A minibinder for a DUF5655 domain-containing protein

The starting design was a helical minibinder of 64 residues, which laid its second helix across the strands of a DUF5655 domain-containing protein from Methanomassiliicoccales. All structures and binding effects described here were computed, not measured.

Target sequence: MITAKDLFAGDELAGRTFRALMDKVRSIYPDTDFEVVRELVVFSTIDRPFLWVWAPARGNTTYGDCPLVISFGLCYKVPPCRYTRIVQSSDDRWIYHIGIPGPDGICDTLLTMISKAYEDKSEDCD

Starting binder sequence: MDRIIEILRKLALEKDSDSIVVVLYILLEMFGLDPKGYEDEFENASPEELKKIIEKLIKEKRKQ

This is the structural model for those sequences.
């Protein structure tokens, strides 16, 4: 089994960025679990994944030298910004890939989007 | 190999279909593949078809 530490071994910035992300998400959502599945870190609430974390290739045209990318789905679209790719997967669903440039790149706007992704999975009772 | 089977098992029966689609788009992004032209296929694919696509993408990544 590969841990998140093993996945980001040799990349101090990726490790620090992941810890900052994990700490912020868990401080808001203490019931969040995560696991490493191959090259992905998957954050879940009650068996429902809501946030995926992975490392892009260096020099990627979209993500530049960001150590991490997070991915999640939302039911609404916002204008793209730096390090962002948005792909519509269906009429009412958009998949976001957002590069995080470092530990300080986890801003309130990003946390709001993560919160909405969490809510979509935790409130799917219908 | 065992990890591929583990991924498919977790995606197929323990995860919702939305999560399977998100993982597919992540794999396309990681491999530098353009999802344009695949959207209808993914939207209309059965869970079994999605699993096959995931398996192929993971196999292609390991060849590199």

That helix covered target Trp52, Trp54 and Ile95, with salt bridges near either end, while the first helix rested against target Glu35, Val37 and Arg38. Every edit was made in the binder, and each variant was compared with the incumbent, the best design up to that point.

The first variant combined p.Ile26Pro with p.Glu43Asp. Ile26, in the second helix, had packed against target Trp52, Trp54 and Ser71, and Glu43, in the third, against target Ser90. The pair was predicted to produce far looser binding and was dropped. No reliable pose emerged; proline, lacking a backbone amide hydrogen, may have disrupted the central helix.

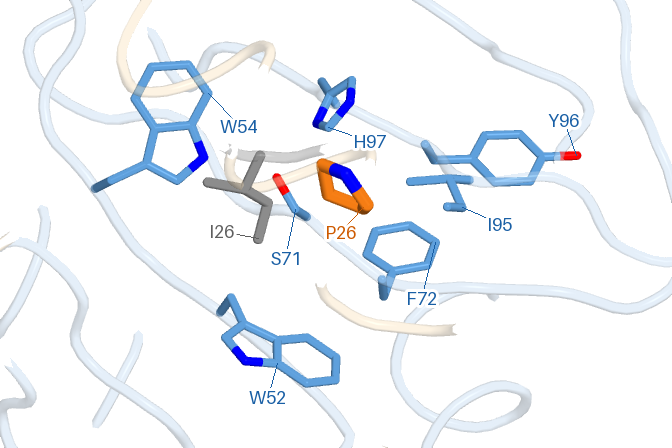
Edit p.Ile26Pro overlaid on the earlier pose near target Trp52, Trp54 and Ser71, with the old side chain gray, the new one orange and target residues blue. In every panel, a dashed line is a polar contact in that particular model; only those that persist from model to model count as bonds in the text.

The same positions next received p.Ile26Thr and p.Glu43Asp. With these installed, the design was modelled as an inferior binder and set aside. The pose shifted, Thr26 retained only target Trp54, and Asp43 made no lasting contact. Either edit could have been responsible.

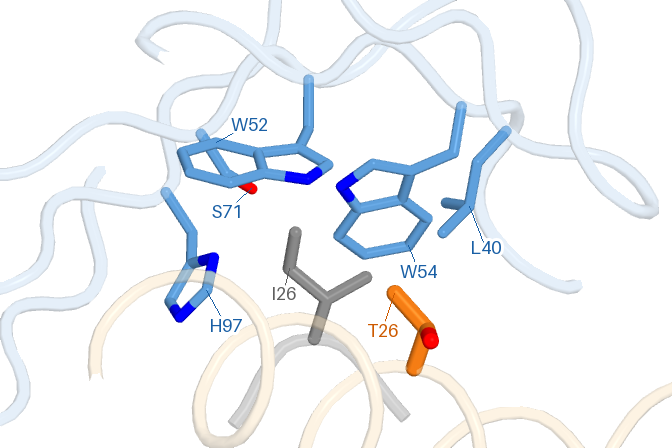
Edit p.Ile26Thr beside target Trp52, Trp54 and Ser71.

Another variant joined p.Ile26Thr to p.Tyr25Gly, replacing a ring that lay on target Val87, Ser89 and Ile95. In predicted binding this was a long step backward, and the starting design stayed. The complex could not be modelled with confidence, plausibly because glycine both removed packing surface and made the helix more flexible.

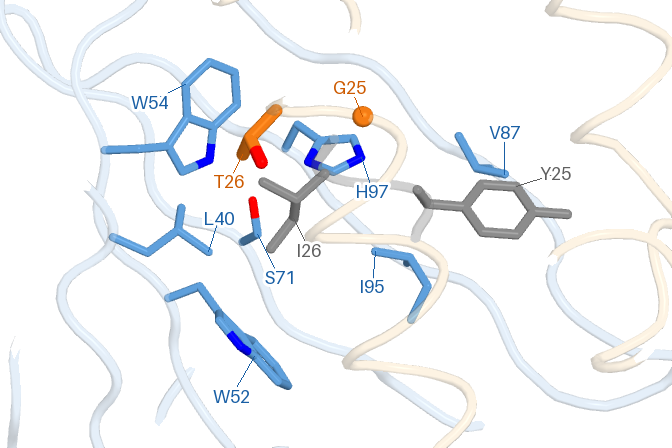
Edits p.Tyr25Gly and p.Ile26Thr near target Trp52, Trp54, Val87 and Ile95.

Then came p.Lys10Arg and p.Arg62Asp. Lys10, in the first helix, had formed a salt bridge with target Glu35; Arg62, in the fourth, had no regular partner. The computed effect on binding was favorable, and this variant became the incumbent. Arg10 hydrogen-bonded to the backbone of target Asp47, Asp62 paired with target Arg38, and binder Arg3 took over the bridge to Glu35. Better charge matching was a likely reason, though the edits were not separated.

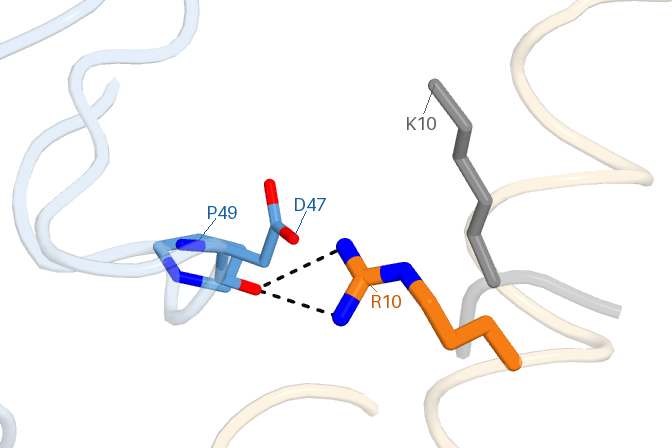
Edit p.Lys10Arg beside target Asp47 and Pro49.

The single edit p.Phe31Trp enlarged a second-helix residue that had no steady hold on the target. The variant was expected to bind more tightly and was adopted. Trp31 only grazed target Glu39, which hardly explained the gain. Any benefit may have been indirect, as binder Val22 now met target Phe72 and binder Pro35 met target Val87.

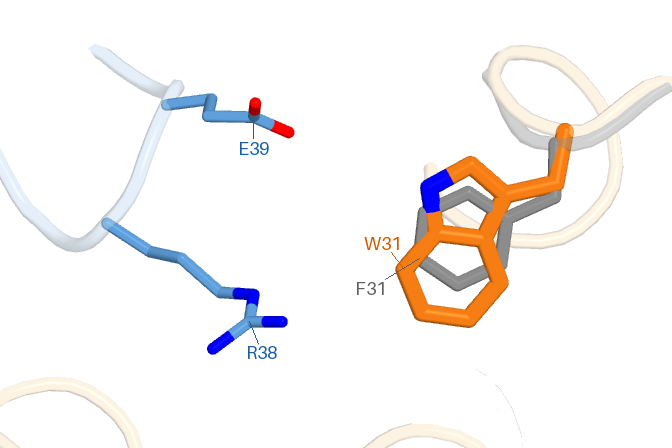
Edit p.Phe31Trp near target Arg38 and Glu39.

The next variant carried p.Ile4Leu and p.Ile26Thr. Ile4, in the first helix, had touched target Val37 and Arg38, while Ile26 lay against target Leu40, Trp52, Trp54 and Ser71. Taking on both gave a predicted improvement in binding, and both were kept. Leu4 extended to target Trp52, whereas Thr26 held only Ser71. Leucine may have offset the lost packing; threonine was evidently tolerable here, but was not shown to help.

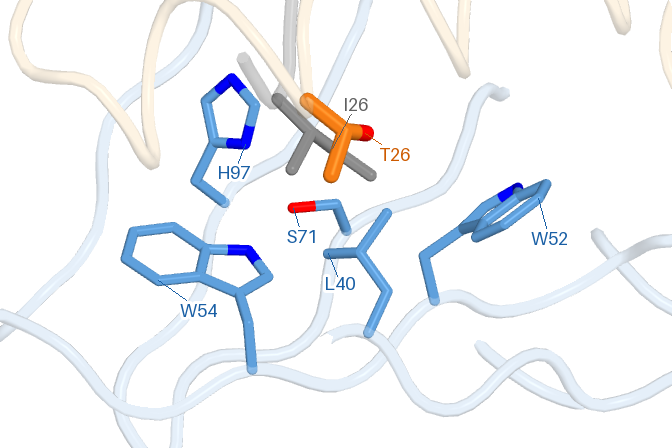
Edit p.Ile26Thr among target Leu40, Trp52, Trp54 and Ser71.

Edits p.Ser19His and p.Glu29Pro addressed opposite ends of the second helix. Ser19 had hydrogen-bonded to target Lys121. Glu29 had packed on target Trp54 and His97, hydrogen-bonded to Tyr63 and formed a salt bridge with Arg85. The pair produced much looser computed binding and was discarded. The binder shifted, His19 turned to target Trp52, and Pro29 made no stable contact. Losing the glutamate's partners and straining the helix probably contributed.

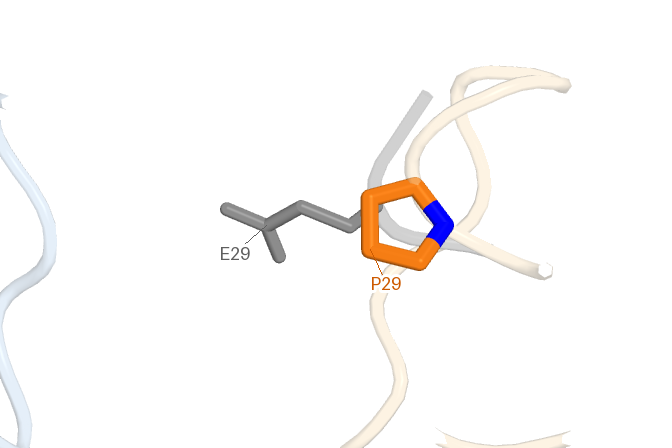
Edit p.Glu29Pro, with no target residue near enough to be drawn.

Edit p.Leu4Arg replaced the side chain resting on target Val37, Arg38 and Trp52, alongside p.Ile20Leu at a second-helix position without steady target contact. With both installed, the design was predicted to be a far inferior binder and was not retained. Neither new residue engaged the target, and the bridges from binder Asp2 and Arg3 disappeared. Arginine presumably suited neither the nonpolar patch nor the positive charge of Arg38.

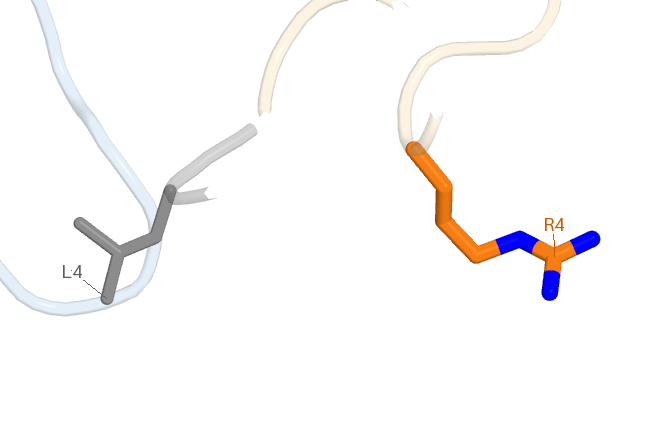
Edit p.Leu4Arg, shown without target residues because none lay close enough.

Next, p.Asp2Ser altered a loop residue paired with target Arg38, and p.Val22Ile a second-helix residue lying on target Phe72 and Ile95. In modelled binding this was neither a gain nor a loss, so the incumbent stood. Ser2 gave up the salt bridge, while Ile22 added target Gly73. The effects may have been small or may have cancelled.

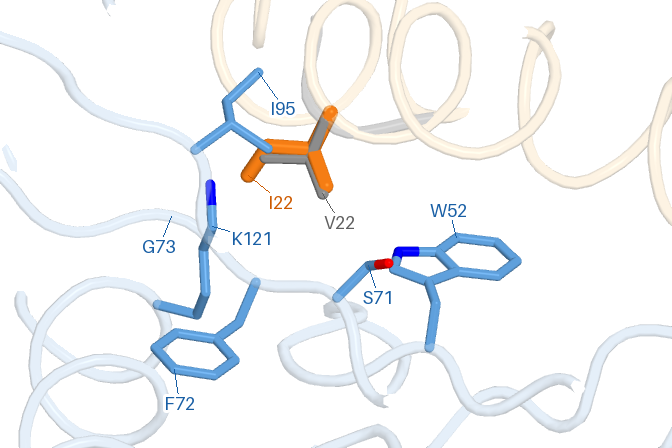
Edit p.Val22Ile beside target Phe72, Gly73 and Ile95.

Edit p.Glu29Arg, made alone, reversed the charge facing target Tyr63, Arg85 and His97. Its predicted effect on binding was strongly unfavorable, and it was rejected. No dependable pose was found. Repulsion from Arg85, in place of a salt bridge, was the likely cause.

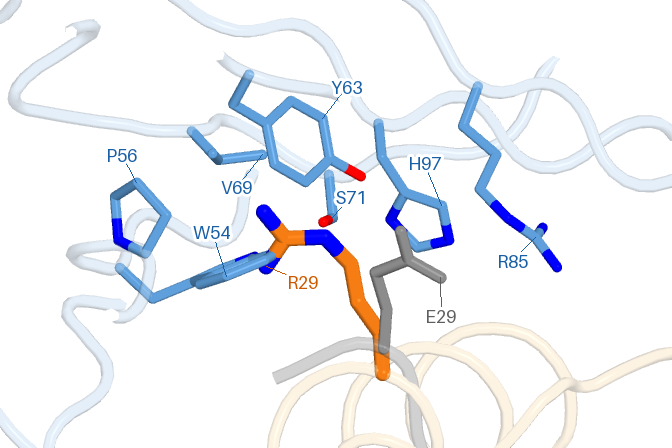
Edit p.Glu29Arg overlaid on the earlier pose near target Trp54, Tyr63, Arg85 and His97.

Edit p.Val23Phe changed a second-helix residue that had touched only target Trp52. This variant was expected to bind more tightly and became the incumbent. Phe23 kept Trp52 and reached target Leu40 and Val42, although binder Leu4 withdrew from Trp52. The ring apparently filled hydrophobic space that valine was too short to occupy.

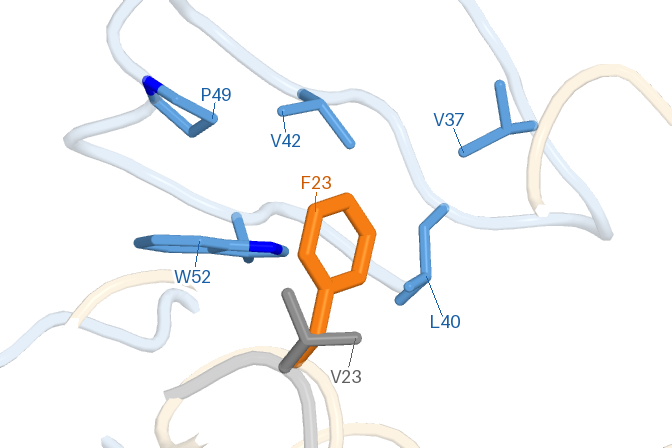
Edit p.Val23Phe against target Leu40, Val42 and Trp52.

The following variant paired p.Asp18Lys with p.Lys51Val. Asp18, early in the second helix, had bridged to target Arg93; Lys51, in the fourth, had no consistent target contact. No real change in binding was predicted, and the edits were left behind. Val51 likewise stayed clear. Lys18 sat near the like charge of Arg93, but a salt bridge to target Asp126 and a hydrogen bond to the backbone of target Ser122 may have compensated.

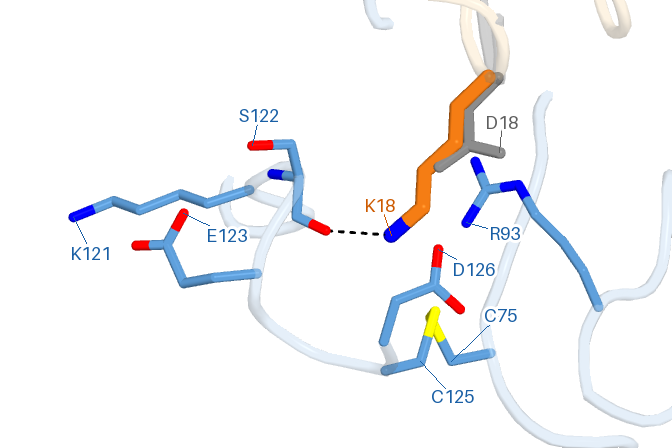
Edit p.Asp18Lys near target Arg93, Ser122 and Asp126.

Edits p.Arg10Lys and p.Glu29Gln changed the residues holding target Asp47 and the site around target Arg85, respectively. Together they produced looser computed binding and were dropped. Lys10 found no steady partner. Gln29 preserved the packing and the hydrogen bond to target Tyr63 but lost the salt bridge. Either loss could have mattered.

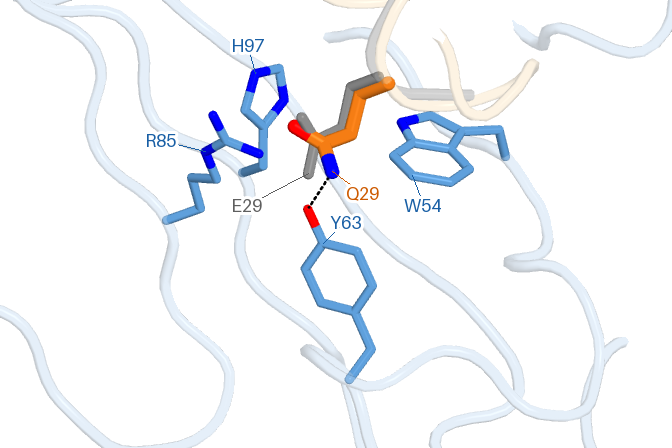
Edit p.Glu29Gln among target Trp54, Tyr63, Arg85 and His97.

Edit p.Leu4Met, at the contact with target Val37 and Arg38, came with p.Glu39Gln, where the binder's third helix brushed target Gln88 and Ser89. So equipped, the design was modelled as an inferior binder and passed over. Met4 kept the same neighbours and Gln39 hydrogen-bonded to the backbone of Gln88, so local contacts did not explain the decline. Elsewhere, binder Leu27 lost touch with target Leu40.

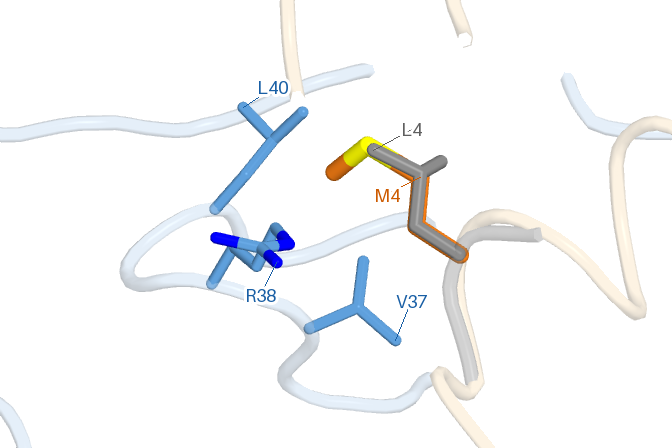
Edit p.Leu4Met beside target Val37, Arg38 and Leu40.

Edits p.Asp18Leu and p.Ser19Gly replaced the salt-bridge partner of target Arg93 and a serine that touched target Pro49 and hydrogen-bonded to Lys121. In predicted binding they were a step backward, and the incumbent remained. Leu18 packed on target Gly73, Arg93 and Cys125, while Gly19 scarcely reached target Trp52. The added packing apparently did not repay the lost polar bonds.

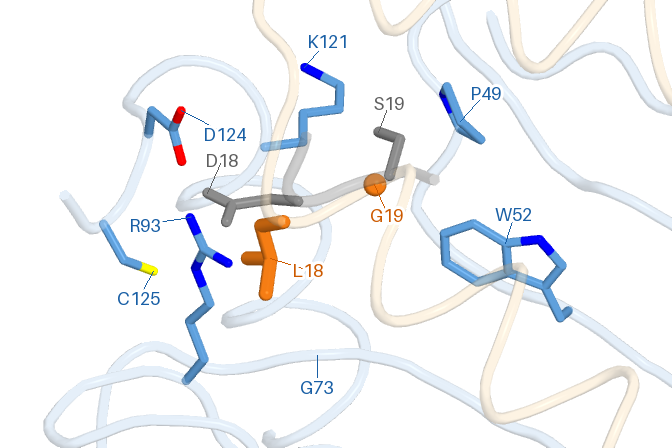
Edits p.Asp18Leu and p.Ser19Gly near target Pro49, Trp52, Arg93 and Lys121.

Edits p.Val22Thr and p.Glu39Lys altered a valine nestled against target Trp52, Phe72 and Ile95 and the glutamate skimming target Gln88 and Ser89. The computed effect on binding was unfavorable, and neither was kept. Thr22 retained its neighbours, and Lys39 just reached Gln88. A hydroxyl in nonpolar surroundings may have been costly, though the charge reversal could also have contributed.

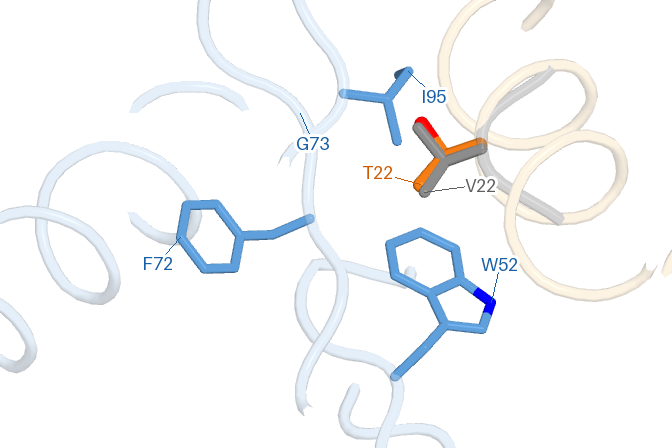
Edit p.Val22Thr against target Trp52, Phe72 and Ile95.

The best design overall was therefore the p.Val23Phe variant, which also carried p.Ile4Leu, p.Lys10Arg, p.Ile26Thr, p.Phe31Trp and p.Arg62Asp. Its interface was modelled with confidence, and its predicted binding was far better than that of the starting design.

Final binder sequence: MDRLIEILRRLALEKDSDSIVVFLYTLLEMWGLDPKGYEDEFENASPEELKKIIEKLIKEKDKQ

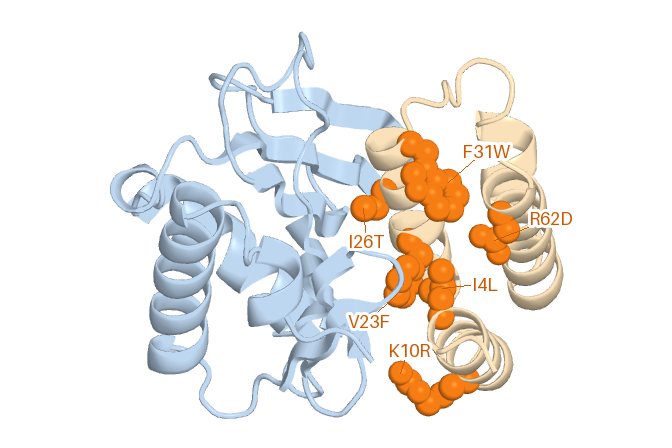
The whole final complex, with the target pale blue, the binder pale orange and side chains differing from the start as orange spheres.

For this target, the predictions favored an unbroken second helix with a hydrophobic face: phenylalanine at binder position 23 over target Leu40, Val42 and Trp52, valine or possibly isoleucine at 22, and tyrosine at 25 over target Val87 and Ile95. Leucine at 4 suited target Val37, and in its company threonine served at 26. Tryptophan was preferred to phenylalanine at 31, for unclear reasons.

Around that core, the predictions favored glutamate at binder position 29 for target Arg85 and Tyr63, arginine at 10 for target Asp47, aspartate at 62 for target Arg38, a charged residue at 18, and serine at 19 for target Lys121. The clearest thing to avoid was arginine at 29. Proline or glycine in the second helix, arginine at 4 and threonine at 22 also appeared only in designs with weaker predicted binding, though always alongside another edit.